Designing a minibinder against the toxin RelE

A phenylalanine on one of RelE's strands sits at the center of this site, between a partly hydrophobic helical surface and a stretch of sheet and loop dotted with charges. RelE is a bacterial toxin, and the starting design against it is a 66-residue minibinder.

Target sequence: MAKYHVAFLSSAEKELKKLPAQLIARIVPHLENLASNPRPSGCKKLRGGDGEWRIRVGDWRVVYTIDDGKSLVEVTRIRHRSEVYHP

Starting binder: MTKEEAMEIAKEVLKENGFDPESVVWVFPTKNGNVFIVLDDKGMSPDELVKIFEEIEKEVKERKLQ

Structure prediction before any mutation:
């Protein structure tokens, strides 16, 4: 059974702290799941050369990298799907 | 063990190793009675992060079994 640690890049941690507690509570089980399975059903590997993946939590996207050699997942961004358009 | 106790252990381990205890983002209980610990990397290398995670989990498990 694989076990991965989950950490946040400092900028992503700042994004997390802006979210309401009830939304954080929805995100947390998905992060816990990443610790057991960093490539869950519905994940997508992003292009861009940084080795980023994303999962969906409702209208939110959690972007992360996977280091299989160190069993480490690092969250790099948390984005609402509407933030792509920056009005 | 309470999430507050686990958080204090995590902060102690970070301080003992020369890192910022504010790296602890949060701690919550898992289904199996363990804890899930999340850290802000605060510039720690991947090796430093793994070492810290392992030390925290070891200490939490040892105190939980008391």
């Amino acid at each position: 059974m694989a076990k991965y640690h989950v950490a946040f890049l400092s900028s992503a941690e700042k994004e997390l702290k802006k979210l309401p507690a009830q939304l954080i509570a929805r995100i947390v089980p998905h992060l816990e799941n990443l610790a057991s399975n960093p490539r869950p059903s519905g994940c997508k590997k992003l292009r861009g050369g940084d080795g980023e993946w994303r999962i969906r939590v409702g209208d939110w996207r959690v972007v992360y990298t996977i280091d299989d050699g160190k069993s480490l997942v690092e969250v790099t961004r948390i984005r609402h799907r509407s933030e792509v358009y920056h009005p | 063990m309470t999430k507050e106790e686990a958080m204090e252990i995590a902060k102690e381990v970070l301080k003992e190793n020369g890192f910022d205890p504010e790296s602890v983002v949060w701690v919550f209980p898992t289904k199996n009675g363990n804890v899930f610990i999340v850290l802000d990397d605060k510039g720690m290398s991947p090796d430093e992060l793994v070492k810290i995670f392992e030390e925290i989990e070891k200490e939490v498990k040892e105190r939980k079994l008391q």

All structures and binding outcomes here come from computation, not measurement. Residues belong to the binder unless marked as the target's or RelE's.

In the starting model, the binder's second strand pairs with the backbone of that phenylalanine, target F8. Its first strand faces RelE's helices, and its second helix lies over target H5 and A7. Each mutant is made from and compared with the current lead, initially the starting design.

D40->K is predicted to diminish binding. On the second strand, the aspartate hydrogen-bonds to target S10 despite the like charge of target E13 nearby. Lysine forms a salt bridge with that glutamate but leaves the serine, apparently a poor trade.

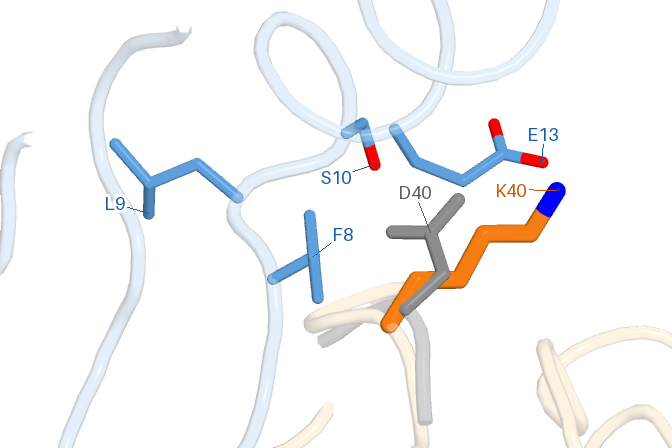
D40->K, with the old side chain in gray, the new one in orange, and target F8, L9, S10 and E13 in blue. Only one of the repeated predictions is pictured each time, with dashes for its possible hydrogen bonds; the text goes by what most predictions agree on, which may be fewer bonds.

D47->P is expected to hurt badly. Early in the second helix, a salt bridge to target K70 becomes a simple contact, and W26 loses touch with target F8 and L31. Proline may disturb how the helix sits.

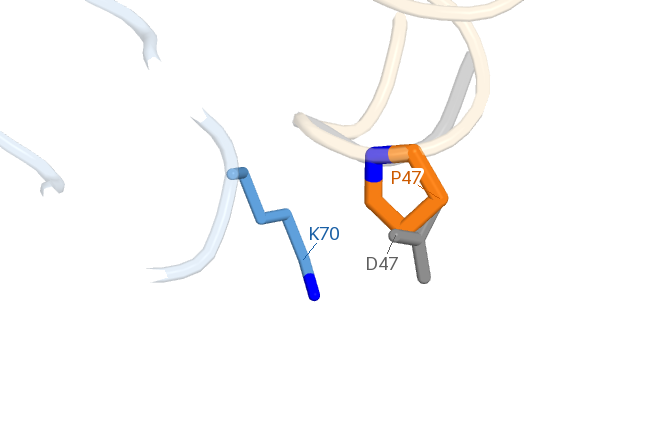
D47->P beside target K70.

The substitution E57->I is predicted to diminish binding sharply. The glutamate, farther along that helix, pairs with target K3, which isoleucine cannot do. The mutant has no reliably modelled pose, so blaming the lost salt bridge is an inference.

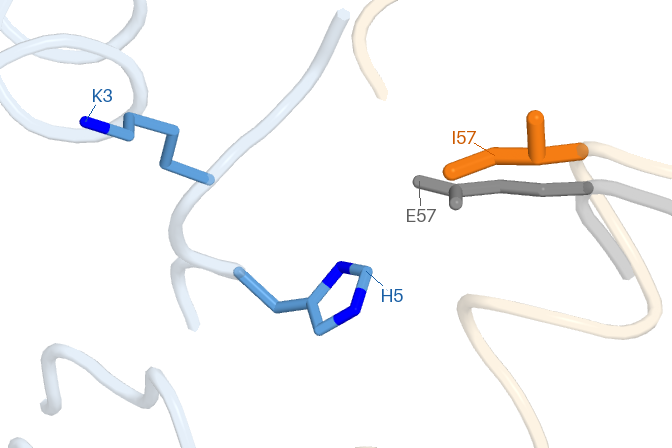
E57->I with target K3 and H5.

D41->P is expected to hurt a great deal. This loop residue makes a backbone hydrogen bond with target F8. Proline still touches target F8 and L9, but the bond disappears, plausibly because proline has no amide hydrogen to donate.

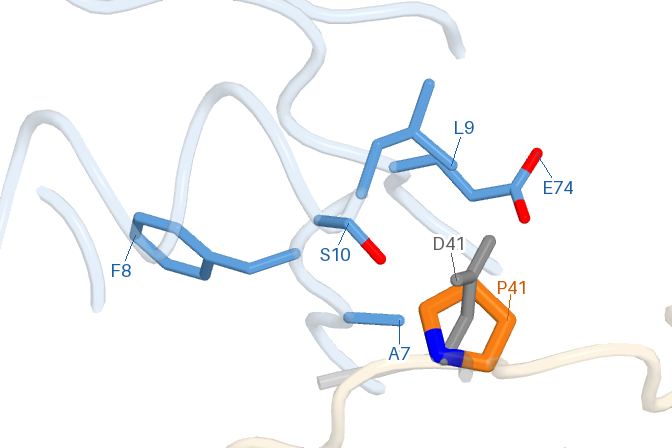
D41->P near target F8, L9, S10 and E74.

With E54->K, predicted binding is essentially unchanged. Either side chain only grazes target H5 from the second helix, so the charge probably has little to act on. The substitution is not kept.

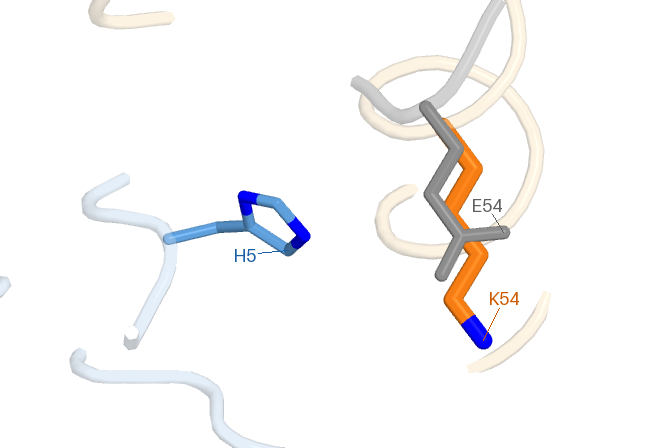
E54->K beside target H5.

D47->W is expected to hurt. Tryptophan rests against target K70 in place of the salt bridge, while W26, D41 and V50 all lose contacts. The bulky ring may shift the binder on its site.

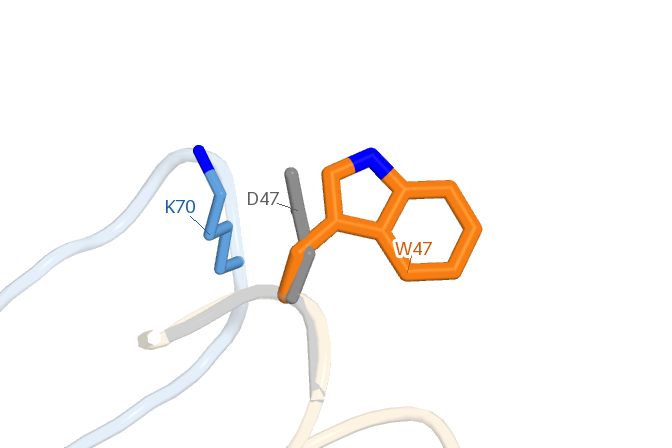
D47->W with target K70.

For F53->I, binding is predicted to diminish greatly. The phenylalanine reaches from the second helix across target H5 and A7, whereas isoleucine reaches only the histidine. New contacts elsewhere, including a hydrogen bond from E54 to target H5, evidently do not compensate.

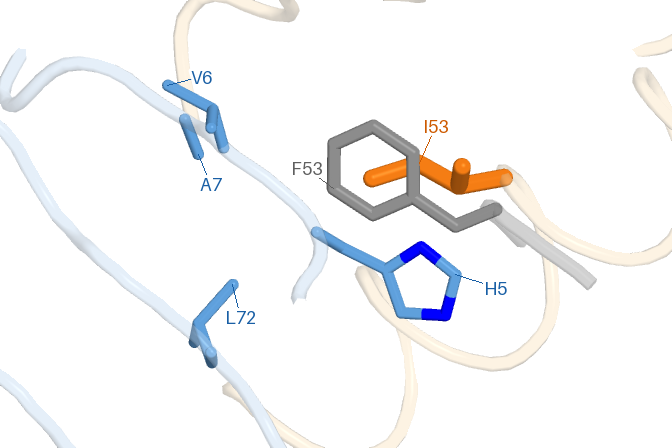
F53->I among target H5, V6, A7 and L72.

F53->A is expected to hurt severely. Alanine also misses target A7, and W26 loses much of its hydrophobic seat. The ring at 53 may therefore help position the whole binder.

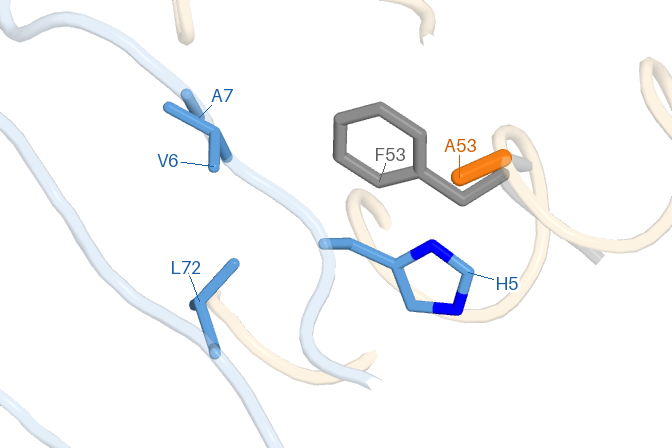
F53->A with target H5, V6, A7 and L72.

T30->Y is predicted to boost binding. From the first strand, threonine hardly reaches target E32, while tyrosine lies against it, presumably extending the interface along RelE's helix. This mutant becomes the current lead, and Y30 is carried forward.

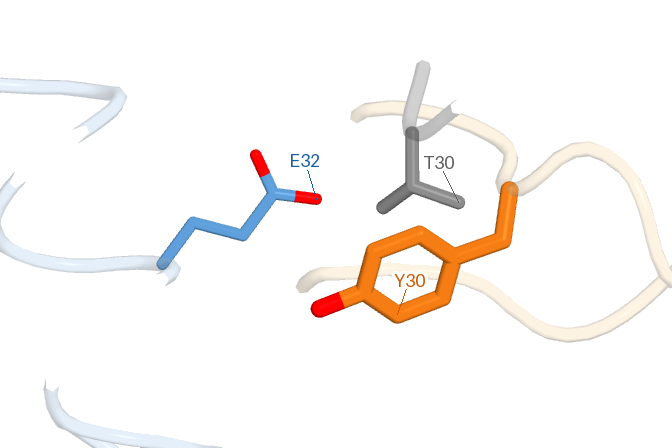
T30->Y beside target E32.

F53->L is predicted to diminish binding steeply. The mutant cannot be placed with confidence, so its contacts offer no explanation. Together with isoleucine and alanine, leucine suggests that hydrophobicity alone cannot replace a flat ring over target H5 and A7.

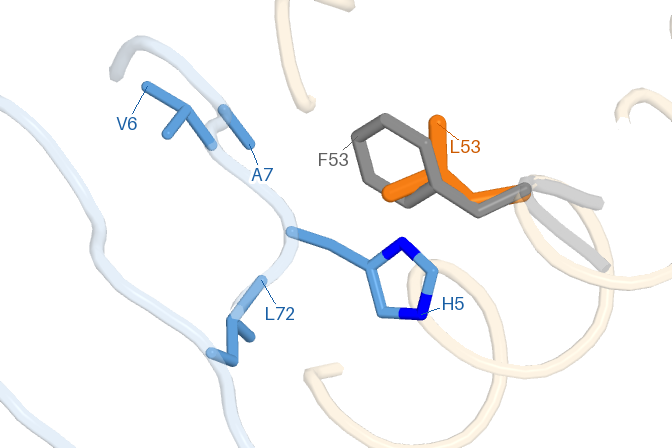
F53->L near target H5, V6, A7 and L72.

W26->P is expected to hurt greatly. The tryptophan projects from the first strand into a hydrophobic patch formed by target F8, L16, I24, V28 and L31. No trustworthy pose emerges with proline, which probably both vacates the patch and disrupts the strand.

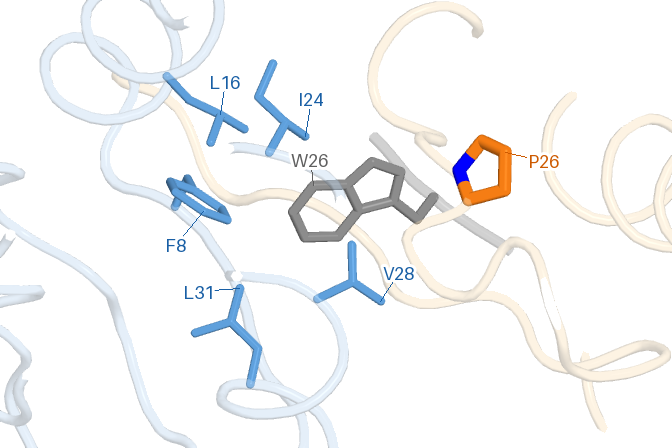
W26->P laid onto the earlier design's pose, with target F8, L16, I24, V28 and L31.

The I37->H substitution is predicted to diminish binding by a wide margin. Isoleucine, on the second strand, only brushes target V6. Histidine hydrogen-bonds to that residue's backbone and touches target F8, but W26 and F36 both lose target L31. The new polar contact seems to come at the expense of hydrophobic packing.

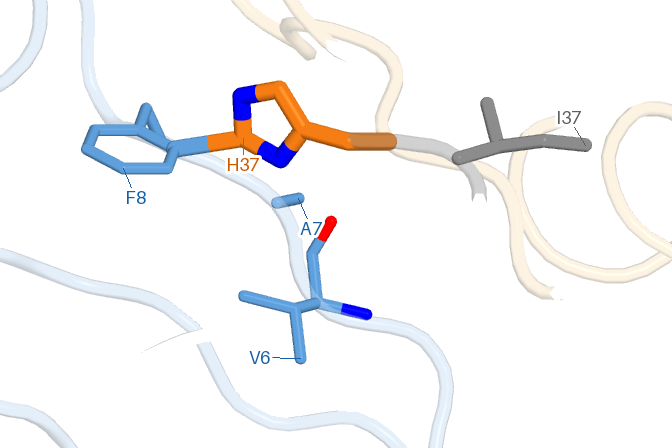
I37->H along target V6, A7 and F8.

D47->S is expected to make little difference, and is not kept. Serine gives up the salt bridge and scarcely meets target K70. The bridge thus looks dispensable, and proline and tryptophan more likely suffer from their shape than from the missing charge.

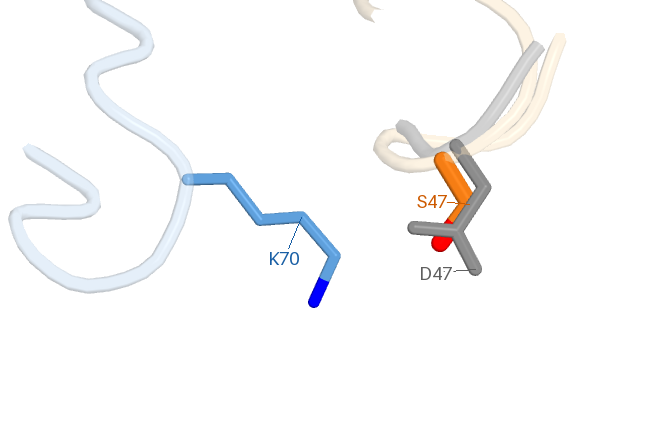
D47->S next to target K70.

Binding is predicted to diminish with F36->L. On the second strand, phenylalanine contacts target V6, L31 and E32. Leucine keeps the glutamate and picks up target A35, but loses the valine and leucine, suggesting that it is too small to cover this surface.

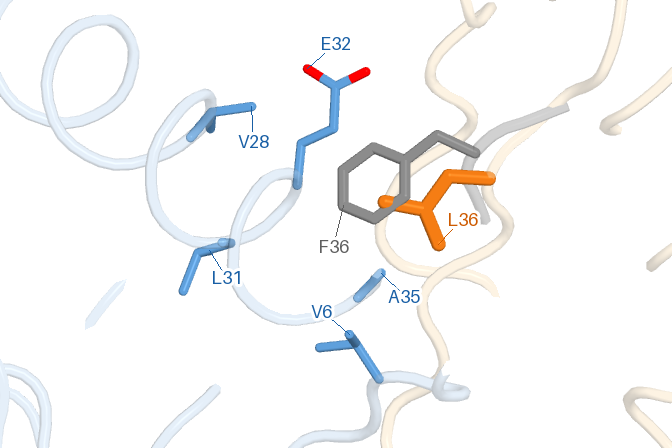
F36->L among target V6, L31, E32 and A35.

K42->H is expected to hurt. The lysine's backbone hydrogen-bonds to target S10, which histidine only skims. Since the bond comes from the main chain, the substitution may act by altering the shape of the loop.

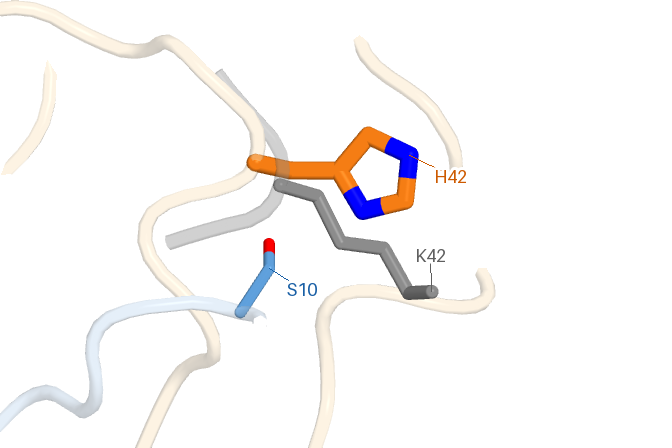
K42->H beside target S10.

D40->Q is predicted to diminish binding. Glutamine removes the like charge near target E13 and keeps a hydrogen bond to target S10, but no longer nestles against that serine. Lysine loses the same close fit, so aspartate's short reach may matter more than the repulsion.

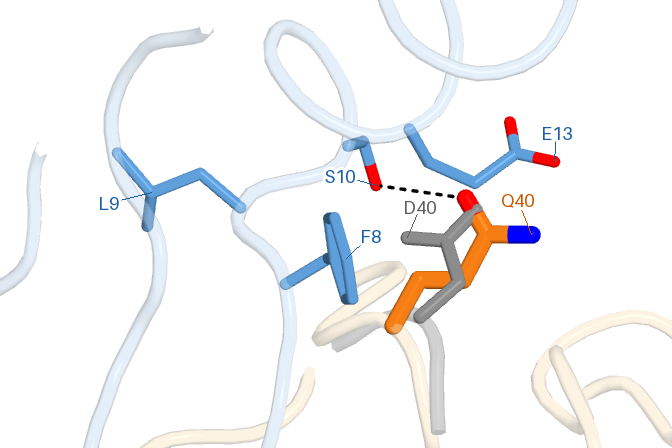
D40->Q with target F8, L9, S10 and E13.

P46->Y is expected to hurt severely. Proline, at the head of the second helix, touches target K70. Tyrosine adds target D67, L72 and E74, hydrogen-bonding to the glutamate. These richer contacts do not explain the result; perhaps proline matters for starting the helix.

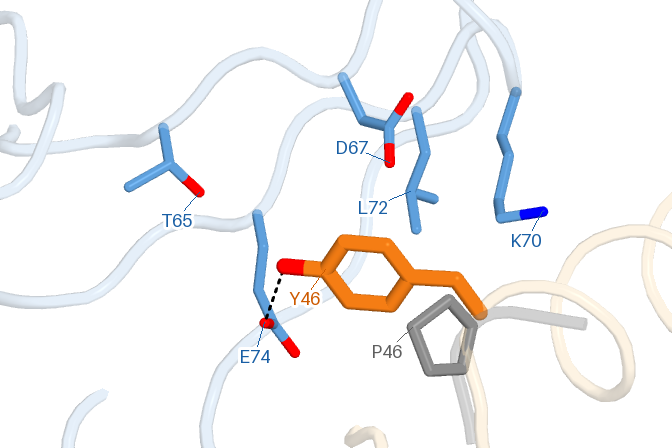
P46->Y among target D67, K70, L72 and E74.

With D41->H, binding is predicted to diminish sharply. In the current lead, the aspartate hydrogen-bonds to target S10 as well as the backbone of target F8. The mutant's placement is uncertain, but like proline, histidine may not fit this tight polar arrangement.

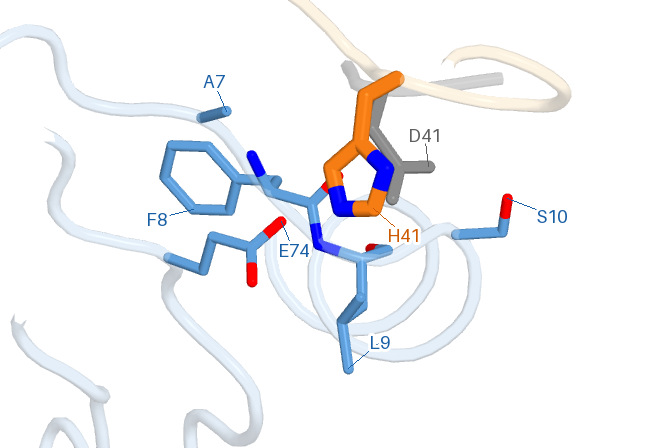
D41->H near target F8, L9, S10 and E74.

F36->W is expected to help. Tryptophan retains target L31 and E32 and exchanges target V6 for V28, although L39 loses a backbone hydrogen bond to target V6. The larger ring probably covers RelE's helix more fully, consistent with the loss predicted for the smaller leucine. This mutant becomes the current lead.

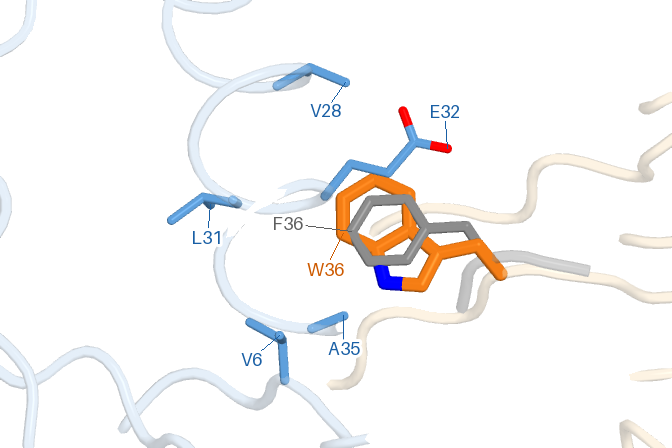
F36->W among target V6, V28, L31 and E32.

The best design overall carries T30->Y and F36->W. Together they are predicted to boost binding greatly over the start, and the interface is modelled with confidence.

Final binder: MTKEEAMEIAKEVLKENGFDPESVVWVFPYKNGNVWIVLDDKGMSPDELVKIFEEIEKEVKERKLQ

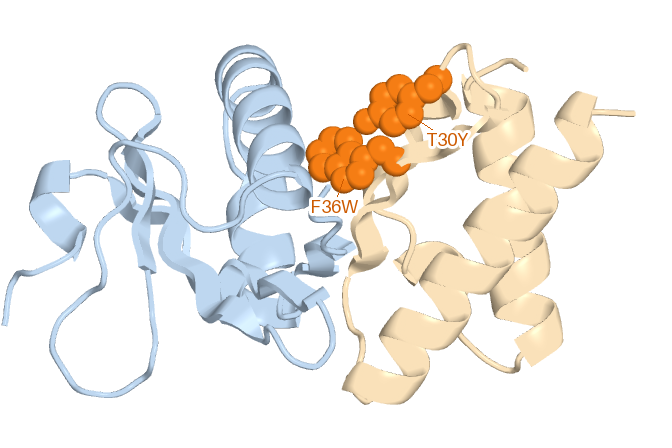
The final complex, with RelE in pale blue, the binder in pale orange, and the side chains from T30->Y and F36->W as orange spheres.

Against RelE's helices, the predictions favor large aromatic side chains: W26 in the hydrophobic patch beside target F8, W36 over target V28, L31 and E32, and Y30, which hydrogen-bonds to target E32 in the final model. In the middle of the site they favor backbone pairing of L39 and D41 with target F8, and short aspartates at 40 and 41 that join the K42 backbone around target S10, even with like charges nearby. On the second helix they favor P46, a phenylalanine at 53 over target H5 and A7, and a glutamate at 57 facing target K3. Position 47 accepts a small polar residue, aspartate or serine, and 54 tolerates either charge.

The predictions argue against proline at 26, 41 or 47, smaller aliphatic side chains at 36 or 53, longer ones at 40, bulky rings at 46 or 47, and histidine at 37, 41 or 42. An added salt bridge or hydrogen bond is not expected to help here if it costs the close fit already in place.